Biochemist: The target is a PilZ domain-containing protein from Planctomyces sp. SH-PL14: MSLIPEPYPEGMLVLSRSVRESFVVDESIVFTVRRIGTIRATLVRTTADMPFGAEVEIHVDGLRDIGPGLRAVMFPSRPGRIRIGVVASPERHIRRLNPFERPVRPRPPSHDGTASP

The starting binder is a nanobody: EVQLVESGGGLVQPGGSLRLSCAASGYTFSTYSHGWYRQAPGKGREFVAAITPGRRTNYADSVKGRFTISRDNSKNTVYLQMNSLRAEDTAVYYCAARKSPIRPEIYWGQGTQVTVSS

Modelled complex:
Amino acid sequence: MSLIPEPYPEGMLVLSRSVRESFVVDESIVFTVRRIGTIRATLVRTTADMPFGAEVEIHVDGLRDIGPGLRAVMFPSRPGRIRIGVVASPERHIRRLNPFERPVRPRPPSHDGTASP
Amino acid sequence: EVQLVESGGGLVQPGGSLRLSCAASGYTFSTYSHGWYRQAPGKGREFVAAITPGRRTNYADSVKGRFTISRDNSKNTVYLQMNSLRAEDTAVYYCAARKSPIRPEIYWGQGTQVTVSS
Repeated sequence: MSLIPEPYPEGMLVLSRSVRESFVVDESIVFTVRRIGTIRATLVRTTADMPFGAEVEIHVDGLRDIGPGLRAVMFPSRPGRIRIGVVASPERHIRRLNPFERPVRPRPPSHDGTASP
Repeated sequence: EVQLVESGGGLVQPGGSLRLSCAASGYTFSTYSHGWYRQAPGKGREFVAAITPGRRTNYADSVKGRFTISRDNSKNTVYLQMNSLRAEDTAVYYCAARKSPIRPEIYWGQGTQVTVSS
């Protein structure tokens, strides 16, 4: 028996993510899981106008506004994971970002004296 | 090769001012967003300010009204004007650059020390 009811509420897409994993809306608005709590979670919303992001919260008790025309709710999951129910109109495109697209950050110059194997 | 080089840090008294610069090379500067982060000893790196290609700005609440970010596309340089400095502004300040929210790359400079002390 599925723990997630099917069919989901109309217009809701459910995504499973871990900390640091992301999904993107309309190839332009990126949500990254920052923290997963028992009854709430923190996402970082990154847009062209907020290129380094701002925090938004979602909660188990109902839908929260997370962006223009976007609402989300948290469903409980196993430790270290979250299920996110996202409600948006049908024309909005929502997809997971590949977890291997993590940025390669250059080390600061002259500080690369850190011991490394 | 992308490079970001910060300068302008130093020792300043409370209430004083500093202007940080970040000279950039290796990419089309005018199409990137830029920002400043800072990291105090024993703390995580925190957001300070950002500026978009269209010159829209956003700031951390702790610096609003005191700090101003700007860019000069002809010099490939980002600035942070820091006024009314406080002891809690003491940190290493890092310049950052990214092209878009969907692109994973964030480029960082080496950092410049700002110390606010009597």

How does it sit?

Structural biologist: Numbering each chain sequentially, the binder's Tyr37, Phe47, Ala50, Ala96 and Arg98 surround target Phe52. CDR2 meets the target's Asp49 to Pro51 loop, and CDR3 touches its strand residues Val30, Thr46 and Thr47. All structures and outcomes here are predicted by a model, and none is measured.

Biochemist: What comes of Y32W in CDR1 with P101F and R103D in CDR3?

Structural biologist: The score is about level. The pose shifts, and binder Phe101 extends the proline's contact with target Thr46 and Thr47 to Ser28, Val30, Ala48 and Pro51, adding a backbone hydrogen bond to Thr46. Binder Asp103 reaches target Pro103, while position 32 stays unengaged. The added contacts bring no net gain.

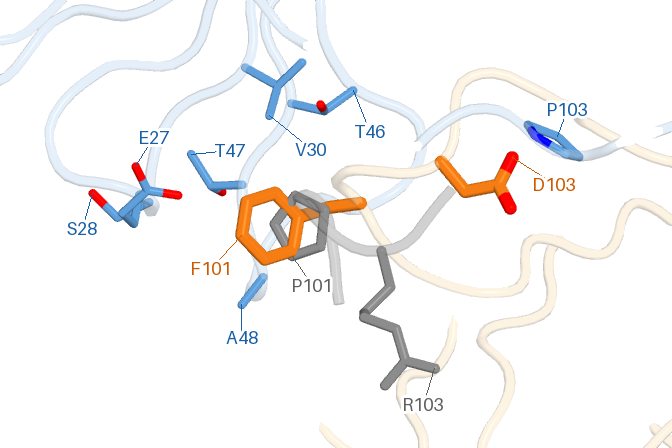
P101F and R103D near target Val30, Thr46 and Pro103, with old side chains gray, new ones orange and target residues blue. In every panel, a dashed line is a polar contact in that particular model; the description keeps to bonds found in a majority of the models.

Biochemist: And R56F, R98G and I102V?

Structural biologist: Predicted binding is far weaker, with no reliable pose. Binder Arg56 loses the charge that pairs with target Asp49, glycine strips away Arg98's contacts with target Pro51 and Phe52, and valine shortens the side chain against target Val30. Any could contribute.

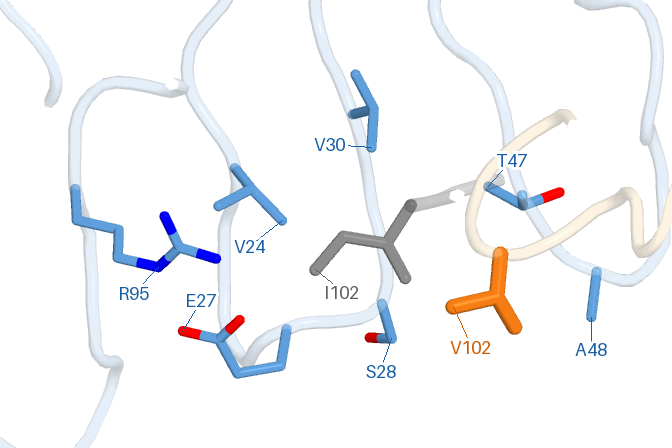
I102V overlaid on the earlier pose, near target Val30.

Biochemist: How about H34F, N58Y and A96M?

Structural biologist: That variant comes out far behind, and its placement is uncertain. In the reference, binder His34 grazes target Phe52, Ala96 rests against it, and Asn58 hydrogen-bonds to target Asp49's backbone. Larger side chains may crowd this region.

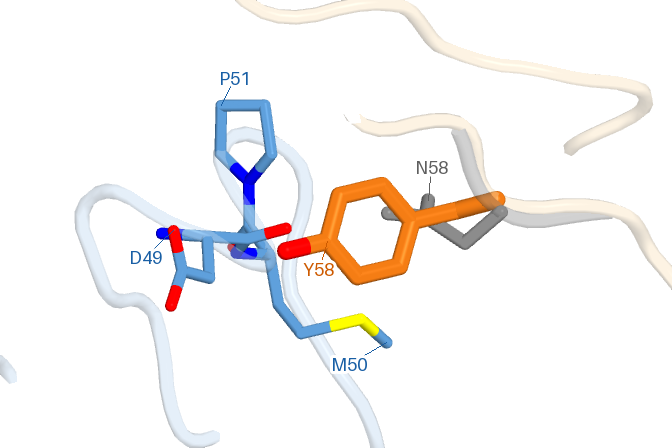
N58Y overlaid on the earlier pose, near target Asp49 and Met50.

Biochemist: K99P alone, in CDR3?

Structural biologist: It is far inferior by the score and has no dependable pose. Binder Lys99 makes no lasting target contact, so lost contacts don't explain it. Proline may restrict the loop's shape.

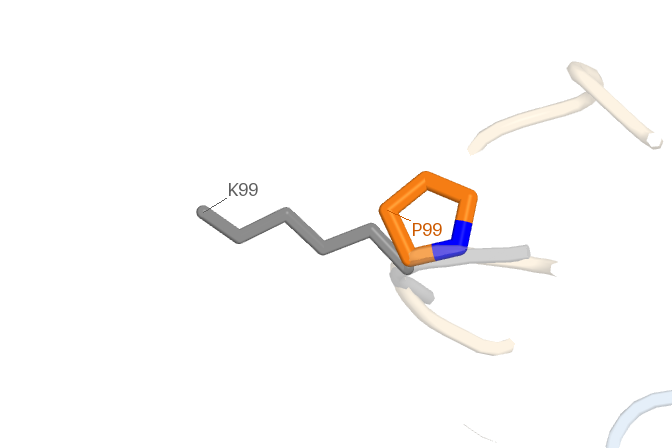
K99P overlaid on the earlier pose, with no target residue close enough to draw.

Biochemist: What does G35R do in CDR1?

Structural biologist: It makes predicted binding much weaker and leaves the pose unresolved. Binder Gly35 just brushes target Phe52, so a long, charged side chain probably intrudes on the ring's space.

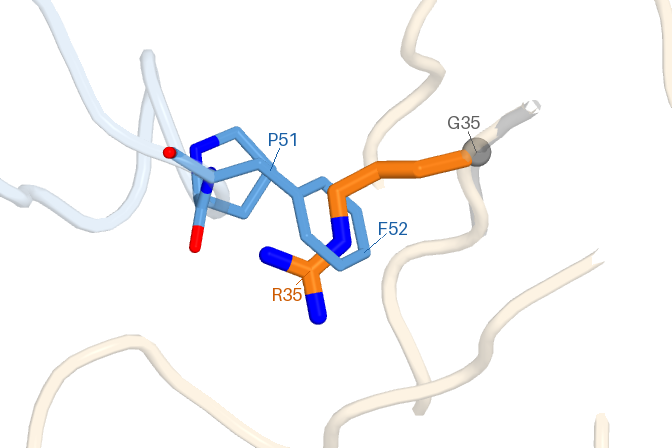
G35R overlaid on the earlier pose, near target Pro51 and Phe52.

Biochemist: Take S33R, T52P and R98F.

Structural biologist: They fall far behind, without a convincing pose. All three original binder residues touch target Pro51. Added bulk, a constrained CDR2 or the loss of Arg98's hydrogen bond to that proline's backbone could each be responsible.

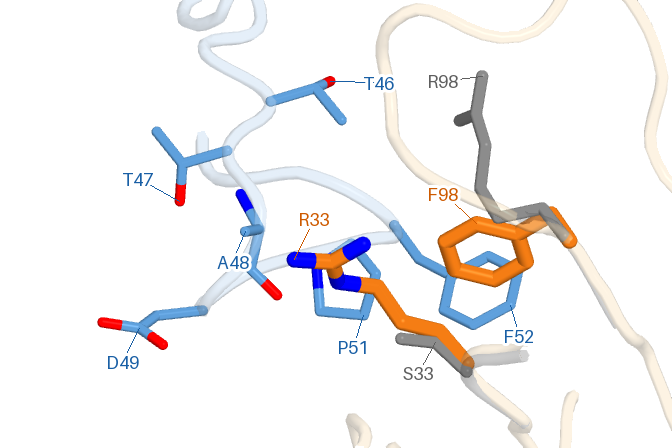
R98F and S33R overlaid on the earlier pose, near target Pro51 and Phe52.

Biochemist: What about S33D, A50L and P101I?

Structural biologist: Again the score is far inferior and the placement unreliable. Binder Ser33 and Ala50 lie against target Pro51, where charge or bulk may fit poorly. Isoleucine's effect at the proline's site, beside target Thr46 and Thr47, can't be separated out.

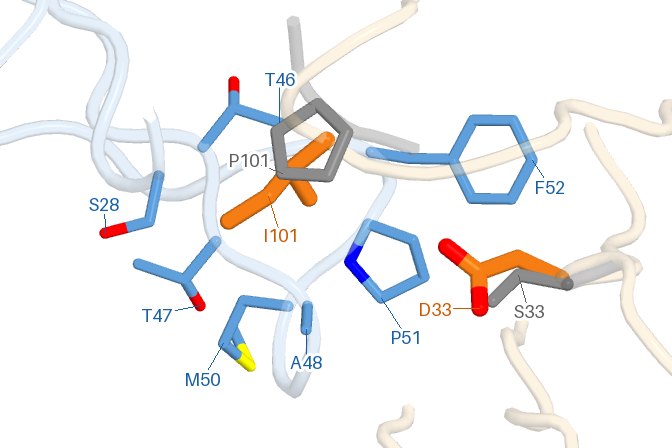
P101I and S33D overlaid on the earlier pose, near target Thr46 and Pro51.

Biochemist: And G35Q, N58D and P101A?

Structural biologist: Predicted binding is far weaker, and no pose is trustworthy. Glutamine may crowd target Phe52, as suspected for arginine. Binder Asp58 would bring negative charge near target Asp49, and Ala101 offers the target's threonines less surface.

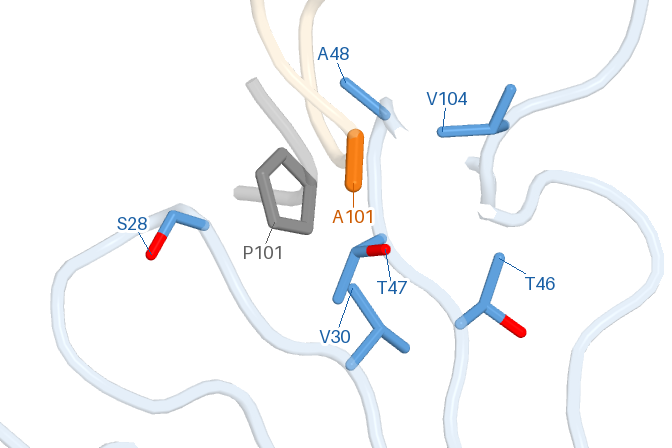
P101A near target Thr46 and Thr47.

Biochemist: How do R98K, P101F and E105D fare in CDR3?

Structural biologist: They come out ahead and become the reference. In a shifted pose, binder Lys98 touches target Pro51 and Phe52 without arginine's hydrogen bond, and Phe101 again spreads over the strands and bonds to target Thr46. Binder Glu105 only grazed target Pro103, whereas Asp105 forms a salt bridge with target Arg20. This variant can't apportion the credit.

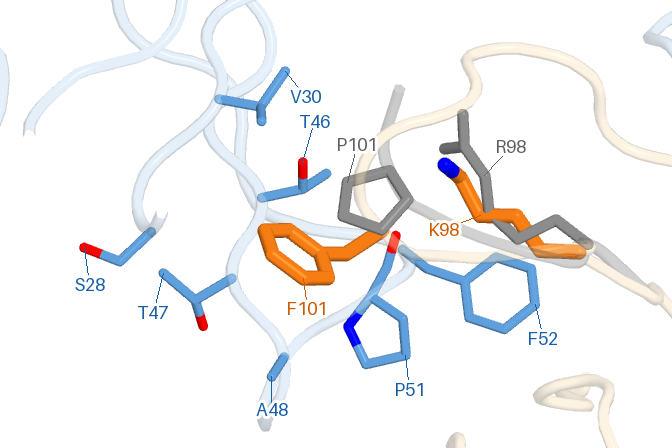
P101F and R98K near target Thr46, Pro51 and Phe52, with the old binder overlaid on the new pose.

Biochemist: From there, Y32D, A97I and F101Y?

Structural biologist: The variant is far inferior by the score, with no settled pose. Tyrosine adds a hydroxyl to binder Phe101's closely packed ring, and isoleucine enlarges Ala97 near target Phe52. Either might disturb the fit, as might the new charge at previously unengaged position 32.

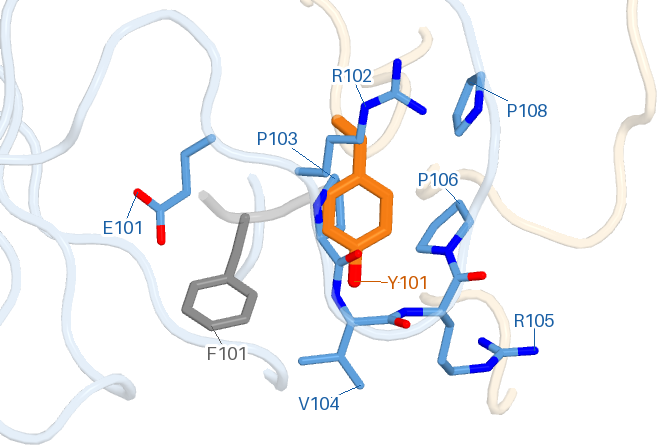
F101Y overlaid on the earlier pose, with target Arg102, Pro103 and Arg105.

Biochemist: What does K99P do on this reference?

Structural biologist: It comes out behind. The pose moves, but neither lysine nor proline holds a target contact, so the contacts offer no explanation.

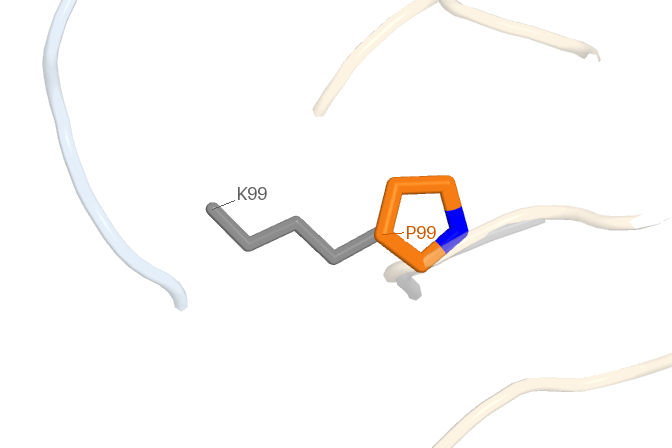
K99P with the old binder overlaid on the new pose and no target residue close enough to draw.

Biochemist: And Y32W, R56K and S100V, across the three CDRs?

Structural biologist: Predicted binding is much weaker. Binder Lys56 keeps the salt bridge to target Asp49, and positions 32 and 100 remain unengaged. The damage may be indirect: the pose shifts, binder Lys98 leaves target Pro51, and Phe101 loses its hydrogen bond to target Thr46.

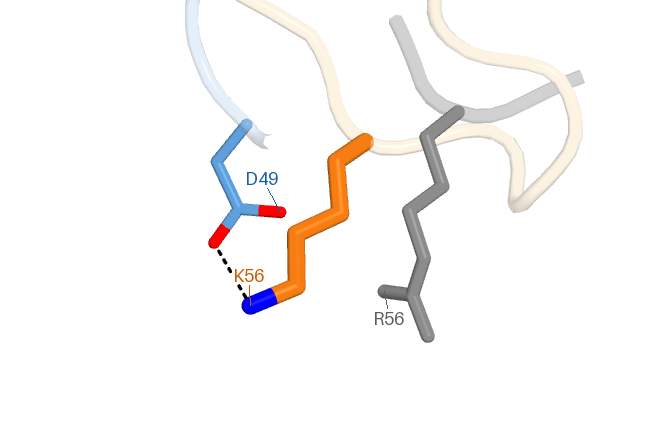
R56K beside target Asp49.

Biochemist: What about R103D by itself?

Structural biologist: It is superior by the score and carries forward. Binder Arg103 only skimmed target Glu101, while Asp103 touches target Pro103 and forms a salt bridge with Arg105. Reversing the charge plausibly suits this arginine-rich tail. As the pose shifts, binder Glu1 and Val2 also gain contacts along the tail, though Phe101 leaves target Ser28.

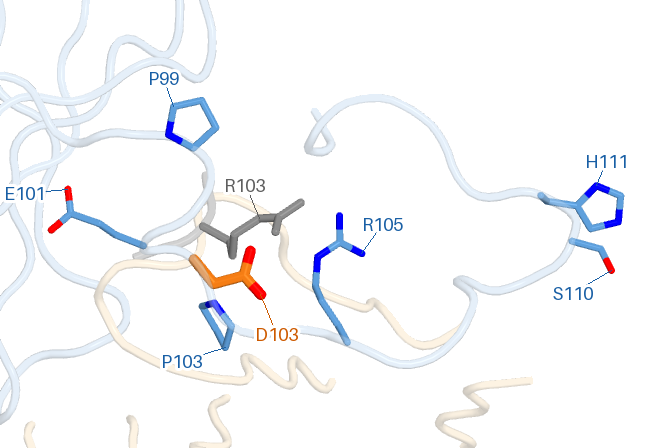
R103D near target Glu101, Pro103 and Arg105.

Biochemist: Then Y27N in CDR1, with I102T and I106D in CDR3?

Structural biologist: These fall behind in the prediction. Binder position 27 loses its faint touch on target Pro106, Thr102 trades target Val30 and Pro103 for Leu97, and Asp106 puts a charge against target Phe52. Binder Pro104 reaches target Arg20 in the shifted pose, but Glu1 and Val2 lose their new contacts. Polar replacements probably suit these greasy surfaces poorly.

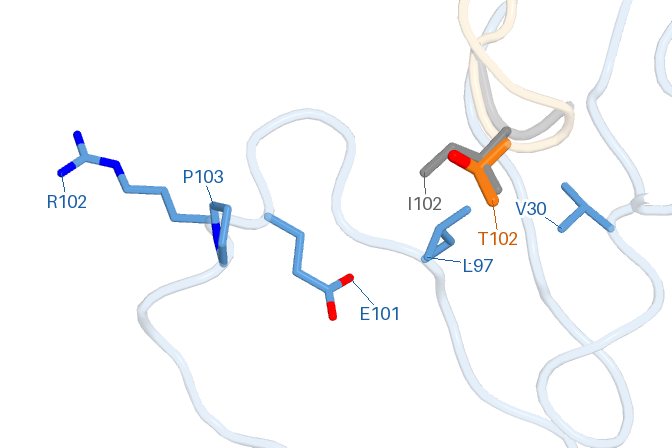
I102T near target Val30, Leu97 and Pro103.

Biochemist: How about Y32W, K99P and Y107Q?

Structural biologist: Predicted binding is stronger, making this the reference. Binder Trp32 rests on target Pro106, which tyrosine only grazed. Binder Pro99 adds target Arg105 to lysine's contact with Pro103, and Asp105 gains a backbone hydrogen bond to that arginine. Against that, binder Gln107 gives up tyrosine's hydrogen bonds to target Arg105 and Pro106 and its packing on Pro108, while Glu1 and Val2 lose some tail contacts.

Biochemist: Yet K99P alone comes out behind twice.

Structural biologist: In those backgrounds, position 99 has no steady partner. Here the tail lies against it, which may make proline acceptable, but none of these edits is tested alone on this background.

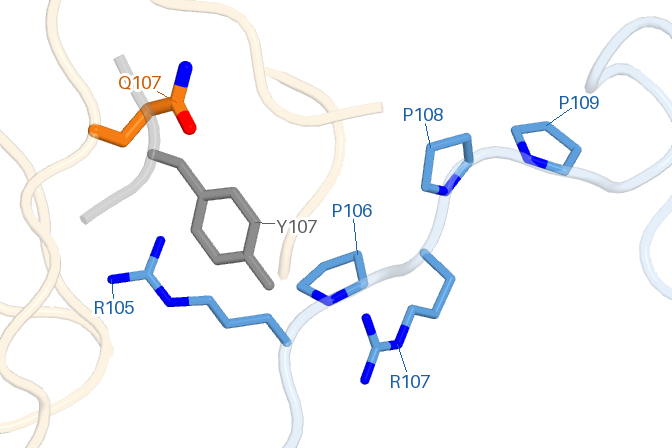
Y107Q near target Arg105, Pro106 and Pro108.

Biochemist: What happens on reverting with D105E?

Structural biologist: The score is inferior. Binder Glu105 keeps the backbone hydrogen bond to target Arg105 but loses the salt bridge to target Arg20. The charge is unchanged, so aspartate's shorter reach seems to position it better.

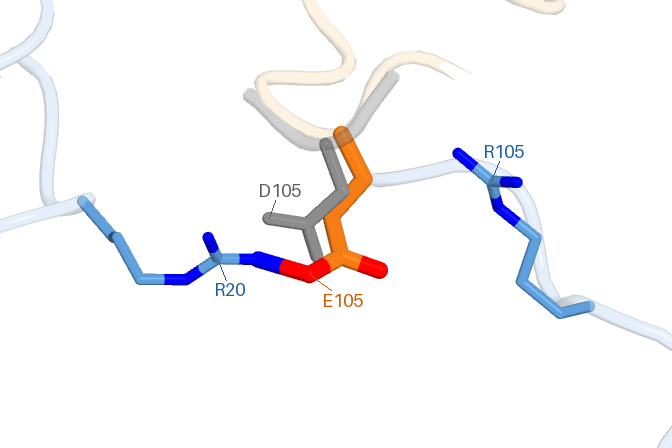
D105E near target Arg20 and Arg105.

Biochemist: And A97L, K98Y and P99K?

Structural biologist: They come out far behind, with no credible pose. Tyrosine replaces binder Lys98, which in this reference hydrogen-bonds to target Pro51's backbone, and leucine may crowd target Phe52. Binder Lys99 would also put positive charge near target Arg105.

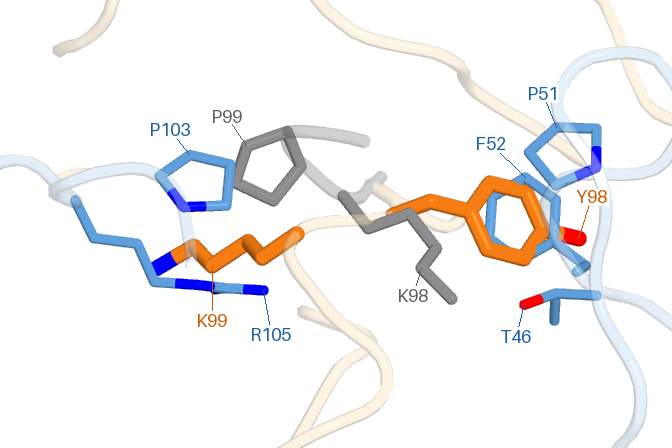
K98Y and P99K overlaid on the earlier pose, near target Pro51, Phe52 and Arg105.

Biochemist: What does T52V do in CDR2?

Structural biologist: Predicted binding is essentially unchanged, so the reference stays. Binder Val52 touches target Asp49 and Pro51 as threonine does, and binder Asn58 regains its hydrogen bond to Asp49's backbone. Shape appears to matter more here than the hydroxyl.

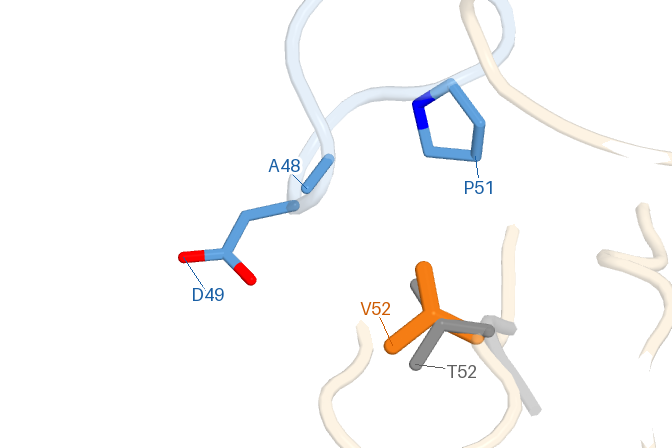
T52V near target Asp49 and Pro51.

Biochemist: Which design is best overall?

Structural biologist: The one carrying Y32W, R98K, K99P, P101F, R103D, E105D and Y107Q, which is far superior to the start by the score and has a confidently predicted interface: EVQLVESGGGLVQPGGSLRLSCAASGYTFSTWSHGWYRQAPGKGREFVAAITPGRRTNYADSVKGRFTISRDNSKNTVYLQMNSLRAEDTAVYYCAAKPSFIDPDIQWGQGTQVTVSS

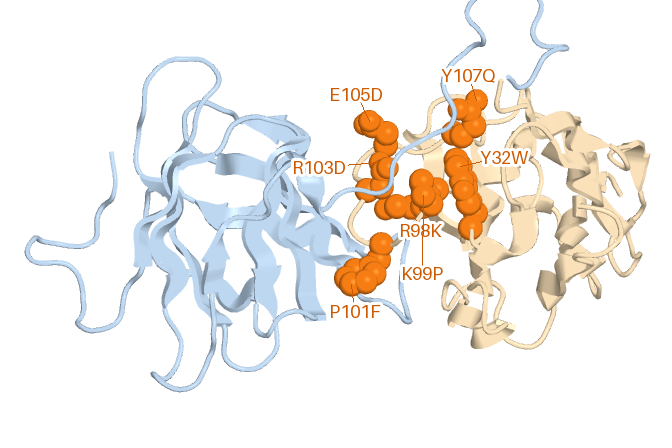
The final complex, with the target pale blue, the binder pale orange and side chains that differ from the start as orange spheres.

Biochemist: So what does this target want?

Structural biologist: The predictions favor enclosing target Phe52 with the binder's aromatic Tyr37 and Phe47, small Ala50 and Ala96, and hydrophobic Ile106. Binder Lys98 bonds to target Pro51's backbone, and Arg56 pairs with target Asp49. Binder Phe101 and Ile102 supply nonpolar cover around target Val30, while Trp32 and Pro99 meet the tail's prolines. The clearest single-edit evidence supports aspartates at binder positions 103 and 105, facing target Arg105 and Arg20.

The predictions disfavor arginine at binder position 35, glutamate at 105, and proline at 99 without the tail alongside. More tentatively, since those edits come in groups, they argue against bulk around target Pro51 and Phe52, and against polar replacements at binder positions 102 and 106.